A phenylalanine on a helix of the target, a bacterial Thoeris protein ThsB TIR-like domain-containing protein, sits at the centre of the site covered by an 88-residue minibinder. All structures and binding outcomes described here come from computational prediction rather than measurement.

Target sequence: MKSRAFVSFDYDNDAVLKEFLIGQAKLDDSPFWIADWSIKVASPGWKEEARRRIRASDVVVVLCGQHTDTAIGVDVEVKIAQEEGIPYFLLKGYKNTTCLKPKAAKSADKMYDWTWSNLKILIGGGR

Starting binder sequence: NPKLTKKLLKRIAKKIKILVTDVLENTKDEEINFGDTPESFMKMVKDDFGMDLNKASSSDLKSVIKEILKIFLKLRKEKKARDAAANQ

Predicted starting complex, target first:
């Protein structure tokens, strides 16, 4: 049974990463399916909607890019996951570029390479 | 950014097929780093066609990404079939 995922990403800068992950999730051997993802911070009620989506999810996948440490939407979404007790993990969105963790991430939270081998472990709860 | 016409998208798709083929032939499936894919494709599209995907409209970005994923899924499926036949 596939895990229901929420994708947290920097809406303003990293839409490319989110689109690739959505496409990857459609593959038959994917361990997860994507039900929901980050919405625009300027949308009315976006925090309440983000909480609703994350609460319904089995896991939050955080796509980390070059500006993730200043992405308010991602920061709030990680905090919500922590408050709601929903597991999350951080993926390095660009292999050869410095990627930054959201400020809400804990010091022990690793940023993992975005591979099938890592995704299968991470979706399964391995850290 | 140039306008994303069907002709331009076809030209981009030809280069995408070359890059995807190279990745699939030289990297074990479970170790393909999907962080390399957006980075490499964005660089190629900008360098060879003058389109910065980070500045593209939402519609244009989705069109290019959809094409990349279609090619990737097709070629990955074909490679898996080839590999399965070779092991029999």

That phenylalanine, Phe20, meets the binder's second and third helices, while neighbouring target loops extend the interface. Each variant is made from, and compared with, the running best, which is initially the starting binder.

E30D shortens a binder loop glutamate whose backbone hydrogen-bonds to the backbone of target Trp116 and Ser117. In this variant, the binder's predicted hold on the target is essentially unchanged. Asp30 keeps those bonds and forms a salt bridge with target Lys120. The position probably works through its main chain, leaving little for the charge pair to add.

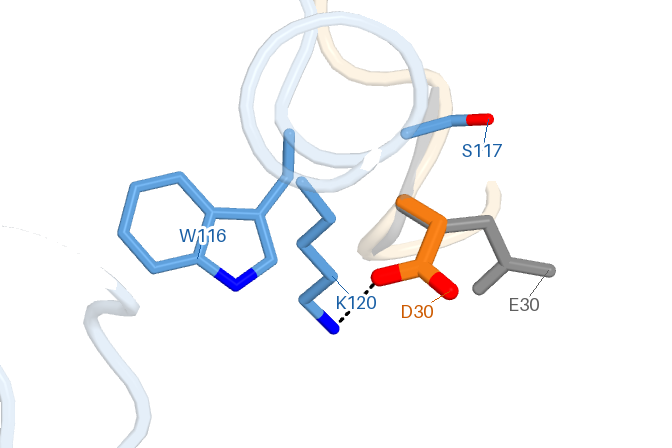
E30D beside target Trp116, Ser117 and Lys120, with the old side chain in gray, the new one in orange and target residues in blue. In every panel, a dashed line is a polar contact in that particular model; the discussion ignores those that don't recur across predictions.

E31R reverses the charge of the next loop residue, which hydrogen-bonds to target Ser117. Our model suggests that the edit does not appreciably affect recognition of the target. Arg31 loses the bond and only grazes target Thr115, so the original interaction appears dispensable.

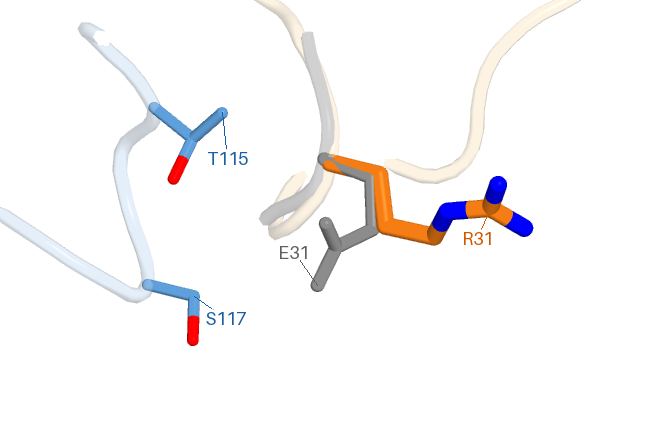
E31R with target Thr115 and Ser117.

F34I removes an aromatic ring in binder helix 2 that rests against target Gln24, Trp114 and Trp116. When placed in the running best, it leaves predicted binding about where it was. Ile34 retains the backbone hydrogen bond and packing with Trp114 but loses the other contacts, and the bonds from binder Glu31 to target Ser117 and binder Gly35 to target Lys95 also disappear. The hold on Trp114 may be what matters here.

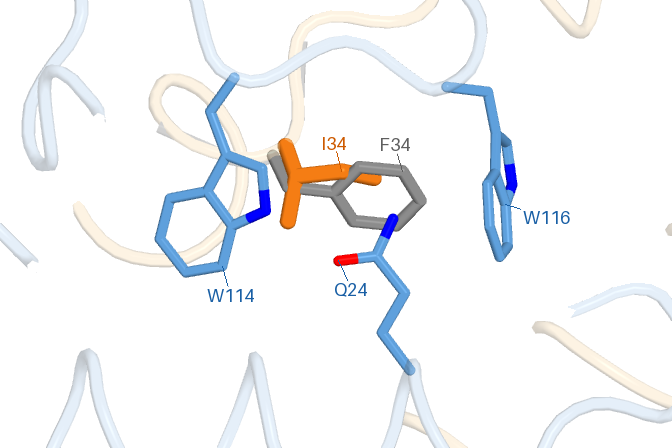
F34I with target Gln24, Trp114 and Trp116.

L69W enlarges a leucine in binder helix 3 that lies against target Gly23. In the modelled complex, the variant binds far more favorably than the running best, and the edit is carried forward. Trp69 spreads across target Phe20, Gly23, Gln24 and Leu27 and hydrogen-bonds to the Phe20 backbone, while binder Leu61 loses touch with target Ala15. Glycine has no side chain and leaves a hollow on a helix surface. The broad indole probably fills this space better than leucine, with its NH supplying a bond that leucine cannot make.

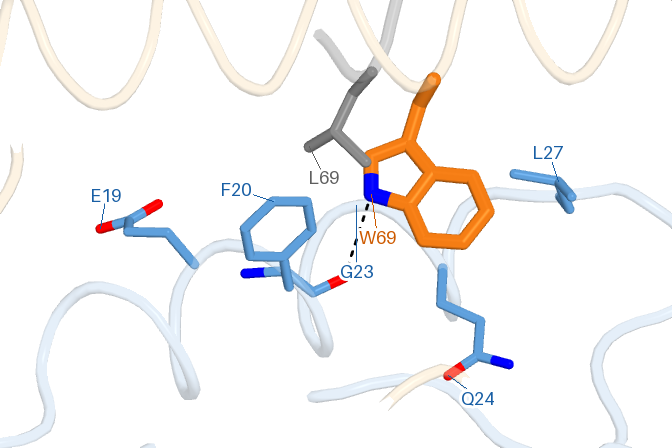
L69W with target Glu19, Phe20, Gly23, Gln24 and Leu27.

F72I replaces a helix 3 ring that contacts target Leu27. The variant is predicted to behave as a binder roughly equivalent to the running best. Ile72 makes no consistent contact with the target, a loss perhaps tolerated because binder Trp69 also covers Leu27.

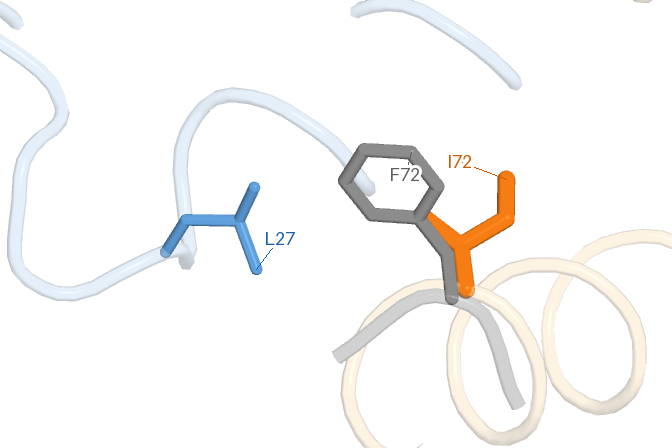
F72I with target Leu27.

L73A trims a helix 3 leucine that touches target Leu27 in the starting complex but has no stable target contact in the running best. If you make this edit, predicted binding goes up, and Ala73 joins Trp69 in the running best. The alanine only brushes Leu27, so the contacts do not explain the gain.

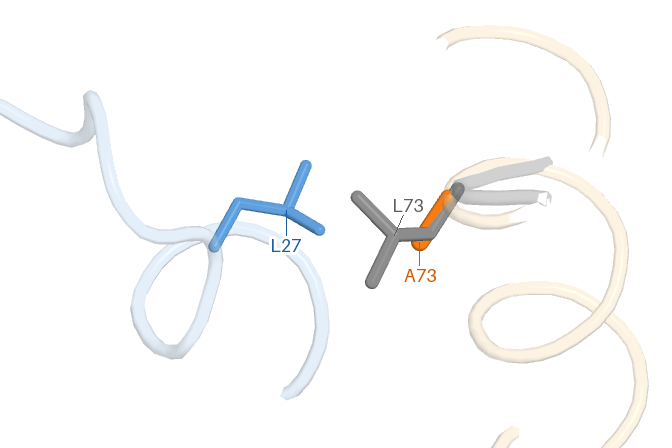
L73A with target Leu27.

T37V exchanges a hydroxyl for a methyl group on a helix 2 residue lying against target Phe20. In this variant, the binder's computed hold on the target is about the same. Val37 meets the same ring, as might be expected of a side chain so similar in shape.

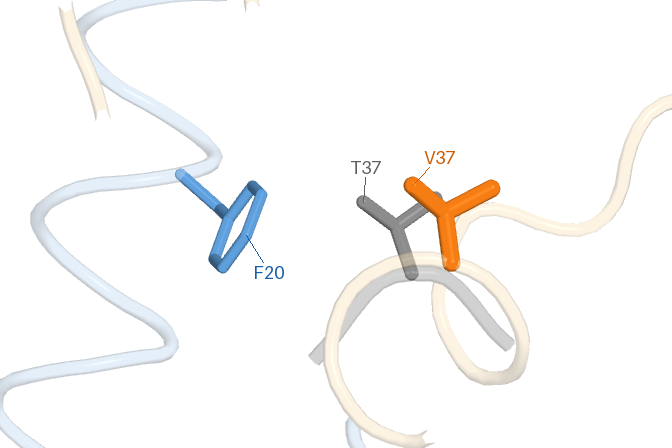
T37V with target Phe20.

E39S shortens a helix 2 glutamate that lies along target Tyr94 and Asn96 and hydrogen-bonds to Thr97 and the Asn96 backbone. Our model suggests that this has little effect on recognition of the target. Ser39 has no lasting target contact, while binder Arg76 gains one with target Trp116. The glutamate's bonds may be worth little more than the bonds to water that they displace.

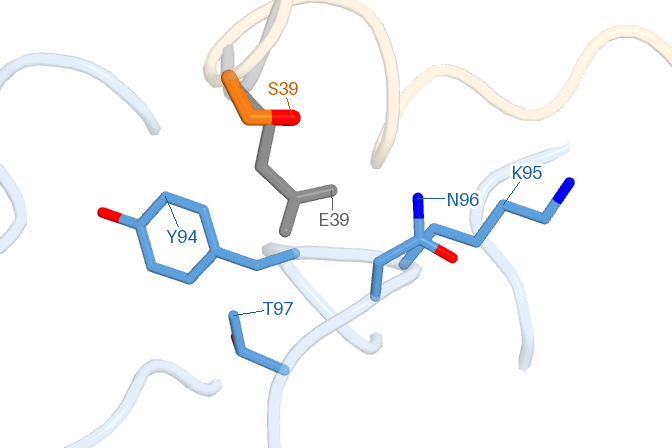
E39S with target Tyr94, Lys95, Asn96 and Thr97.

E30S removes the charge from binder Glu30, which now pairs with target Lys120 and bonds through its backbone to target Ser117. Placed in the running best, the edit leaves modelled binding much as it was. Ser30 keeps the backbone bonds without the salt bridge. Together with E30D, this suggests that the main chain matters more here than side-chain length or charge.

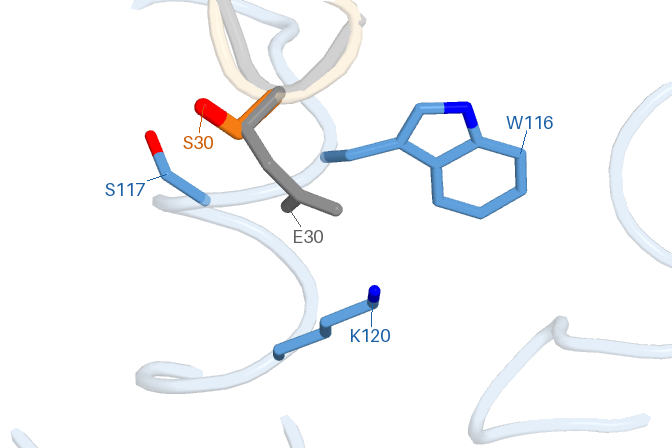
E30S with target Trp116, Ser117 and Lys120.

A73I puts a branched side chain in place of the helix 3 alanine that skims target Leu27. In the predicted complex, the variant binds about as favorably as the running best, so alanine stays. Ile73 makes fuller contact with Leu27 to no evident benefit. Because isoleucine is as large as leucine, reduced bulk alone is unlikely to account for the L73A gain.

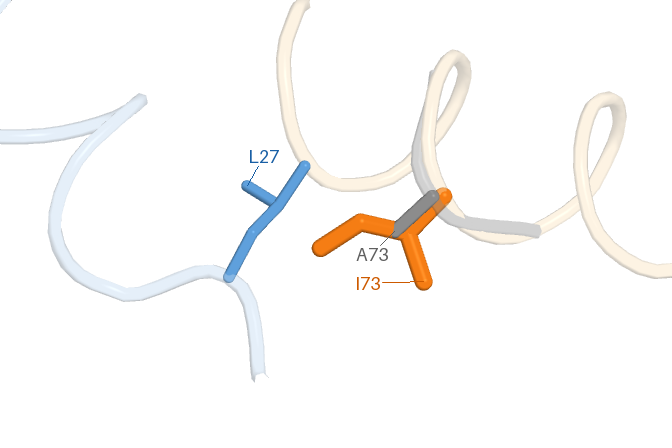
A73I with target Leu27.

L61E introduces a carboxylate at a helix 3 position where leucine nestles against target Val16 and Glu19. The variant is predicted to behave as a severely compromised binder and is set aside. The model cannot place it reliably on the target, so its contacts are unknown. A plausible explanation is that glutamate is costly to bury against Val16 and is repelled by Glu19.

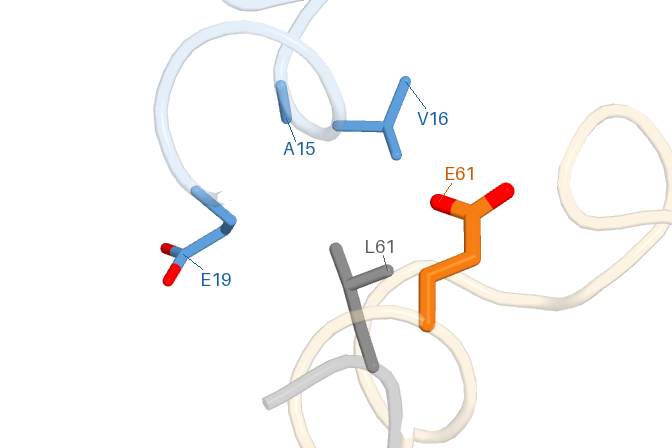
L61E with target Ala15, Val16 and Glu19.

P38L replaces a helix 2 proline that contacts target Leu17 and Phe20. With this edit, predicted binding goes up sharply, and Leu38 joins Trp69 and Ala73 in the running best. The leucine keeps both contacts and reaches target Val16, probably filling this hydrophobic patch more completely than the compact proline ring. The surroundings also adjust: binder Phe34 gains contact with target Phe20 as binder Thr37 and Ile68 lose it, binder Leu61 regains target Ala15, and the backbone bond between binder Gly35 and target Lys95 is lost.

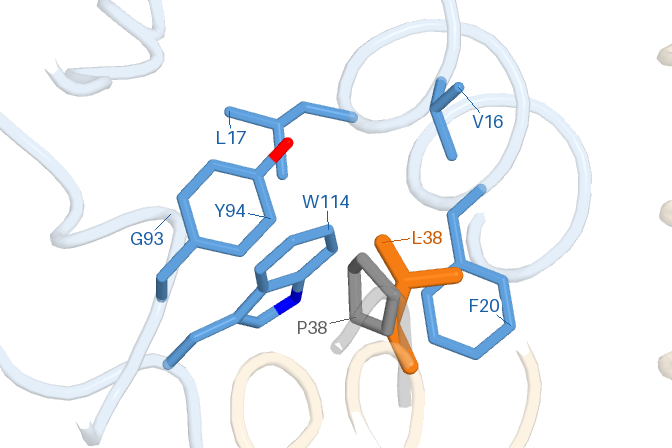
P38L with target Val16, Leu17, Phe20, Gly93, Tyr94 and Trp114.

N54D adds a negative charge to a binder loop residue in glancing contact with target Asn13, Val16 and Tyr94. In this variant, the binder's expected hold on the target is effectively unchanged. Asp54 touches the same residues just as lightly, and binder Glu39 loses its bond to the target Lys95 backbone. The position seems too peripheral for the charge to matter.

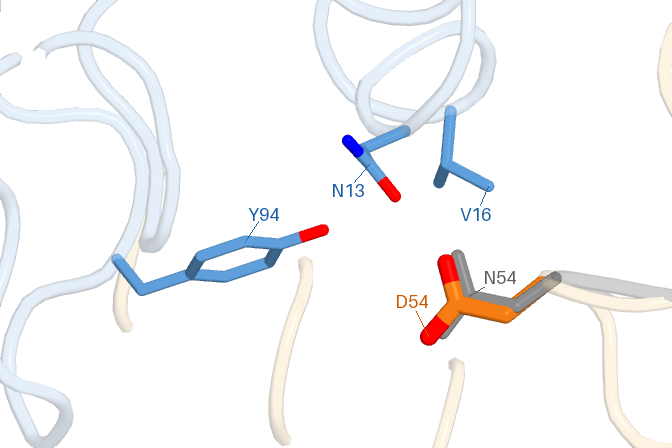
N54D with target Asn13, Val16 and Tyr94.

K80E reverses the charge of a helix 3 lysine that forms a salt bridge with target Asp29. Our model suggests that recognition of the target is scarcely affected. Glu80 has no persistent target partner, and binder Phe72 loses contact with target Leu27. A salt bridge at the rim is probably screened by water and contributes little.

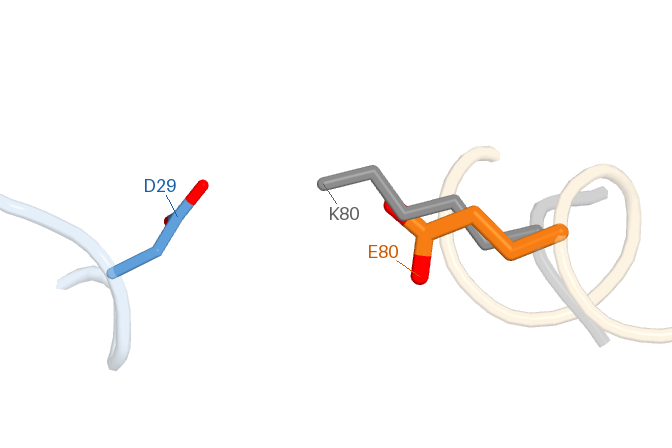
K80E with target Asp29.

N33D places an acid in the binder loop, where asparagine leans on target Lys95. Introduced into the running best, it leaves computed binding about where it was. Asp33 keeps that contact and adds a salt bridge to Lys95, but also lies near the like charge of target Asp113. Attraction and repulsion may cancel.

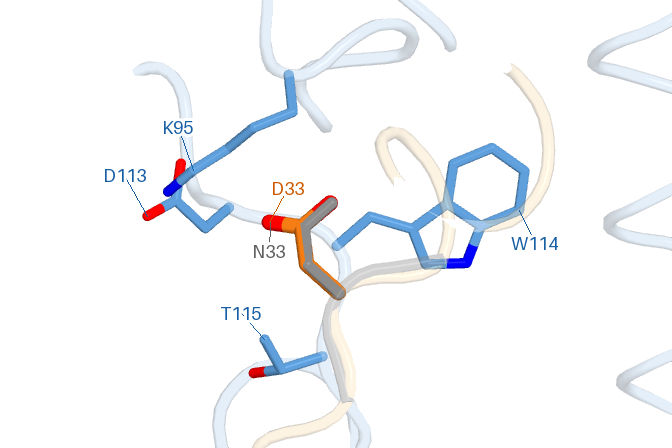
N33D with target Lys95, Asp113, Trp114 and Thr115.

L53F enlarges a binder loop leucine that only just reaches target Val16. In the modelled complex, the variant binds about as favorably as the running best, which is retained. Phe53 settles against Val16 and binder Leu38 gains contact with target Tyr94, but binder Glu39 loses its bond to the target Lys95 backbone and binder Leu61 parts from target Ala15. These small changes may offset one another.

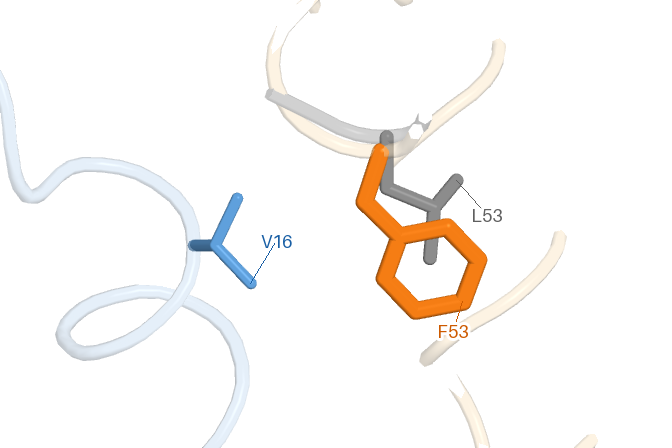
L53F with target Val16.

The best design overall is P38L+L69W+L73A, which has a confidently modelled interface and is predicted to bind far better than the starting binder.

Final binder sequence: NPKLTKKLLKRIAKKIKILVTDVLENTKDEEINFGDTLESFMKMVKDDFGMDLNKASSSDLKSVIKEIWKIFAKLRKEKKARDAAANQ

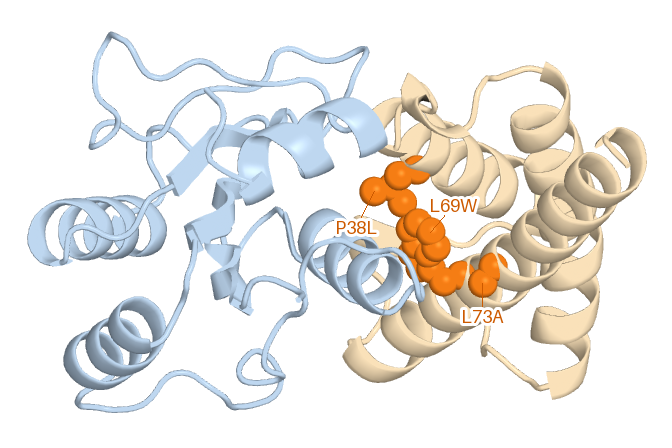
The final complex, with the target in pale blue, the binder in pale orange and the side chains of P38L+L69W+L73A as orange spheres.

The predictions favor a binder that covers the target helix around Phe20 with closely fitting hydrophobic side chains. Binder position 69 does well with a tryptophan that lies over target Gly23 and bonds to the Phe20 backbone, position 38 with a leucine spanning target Val16, Leu17 and Phe20, and position 61 with a leucine against target Ala15, Val16 and Glu19. Binder Phe41, Met42 and Ile65 complete this surface, although no variant tests them. Position 34 accepts phenylalanine or isoleucine, both of which keep the backbone bond to target Trp114, and position 73 favors alanine or isoleucine over leucine for reasons that remain unclear. Individual salt bridges and side-chain hydrogen bonds around the rim can be gained or lost with little predicted effect. The main thing to avoid is a negative charge at binder position 61, where the target presents a nonpolar surface beside an acid of its own.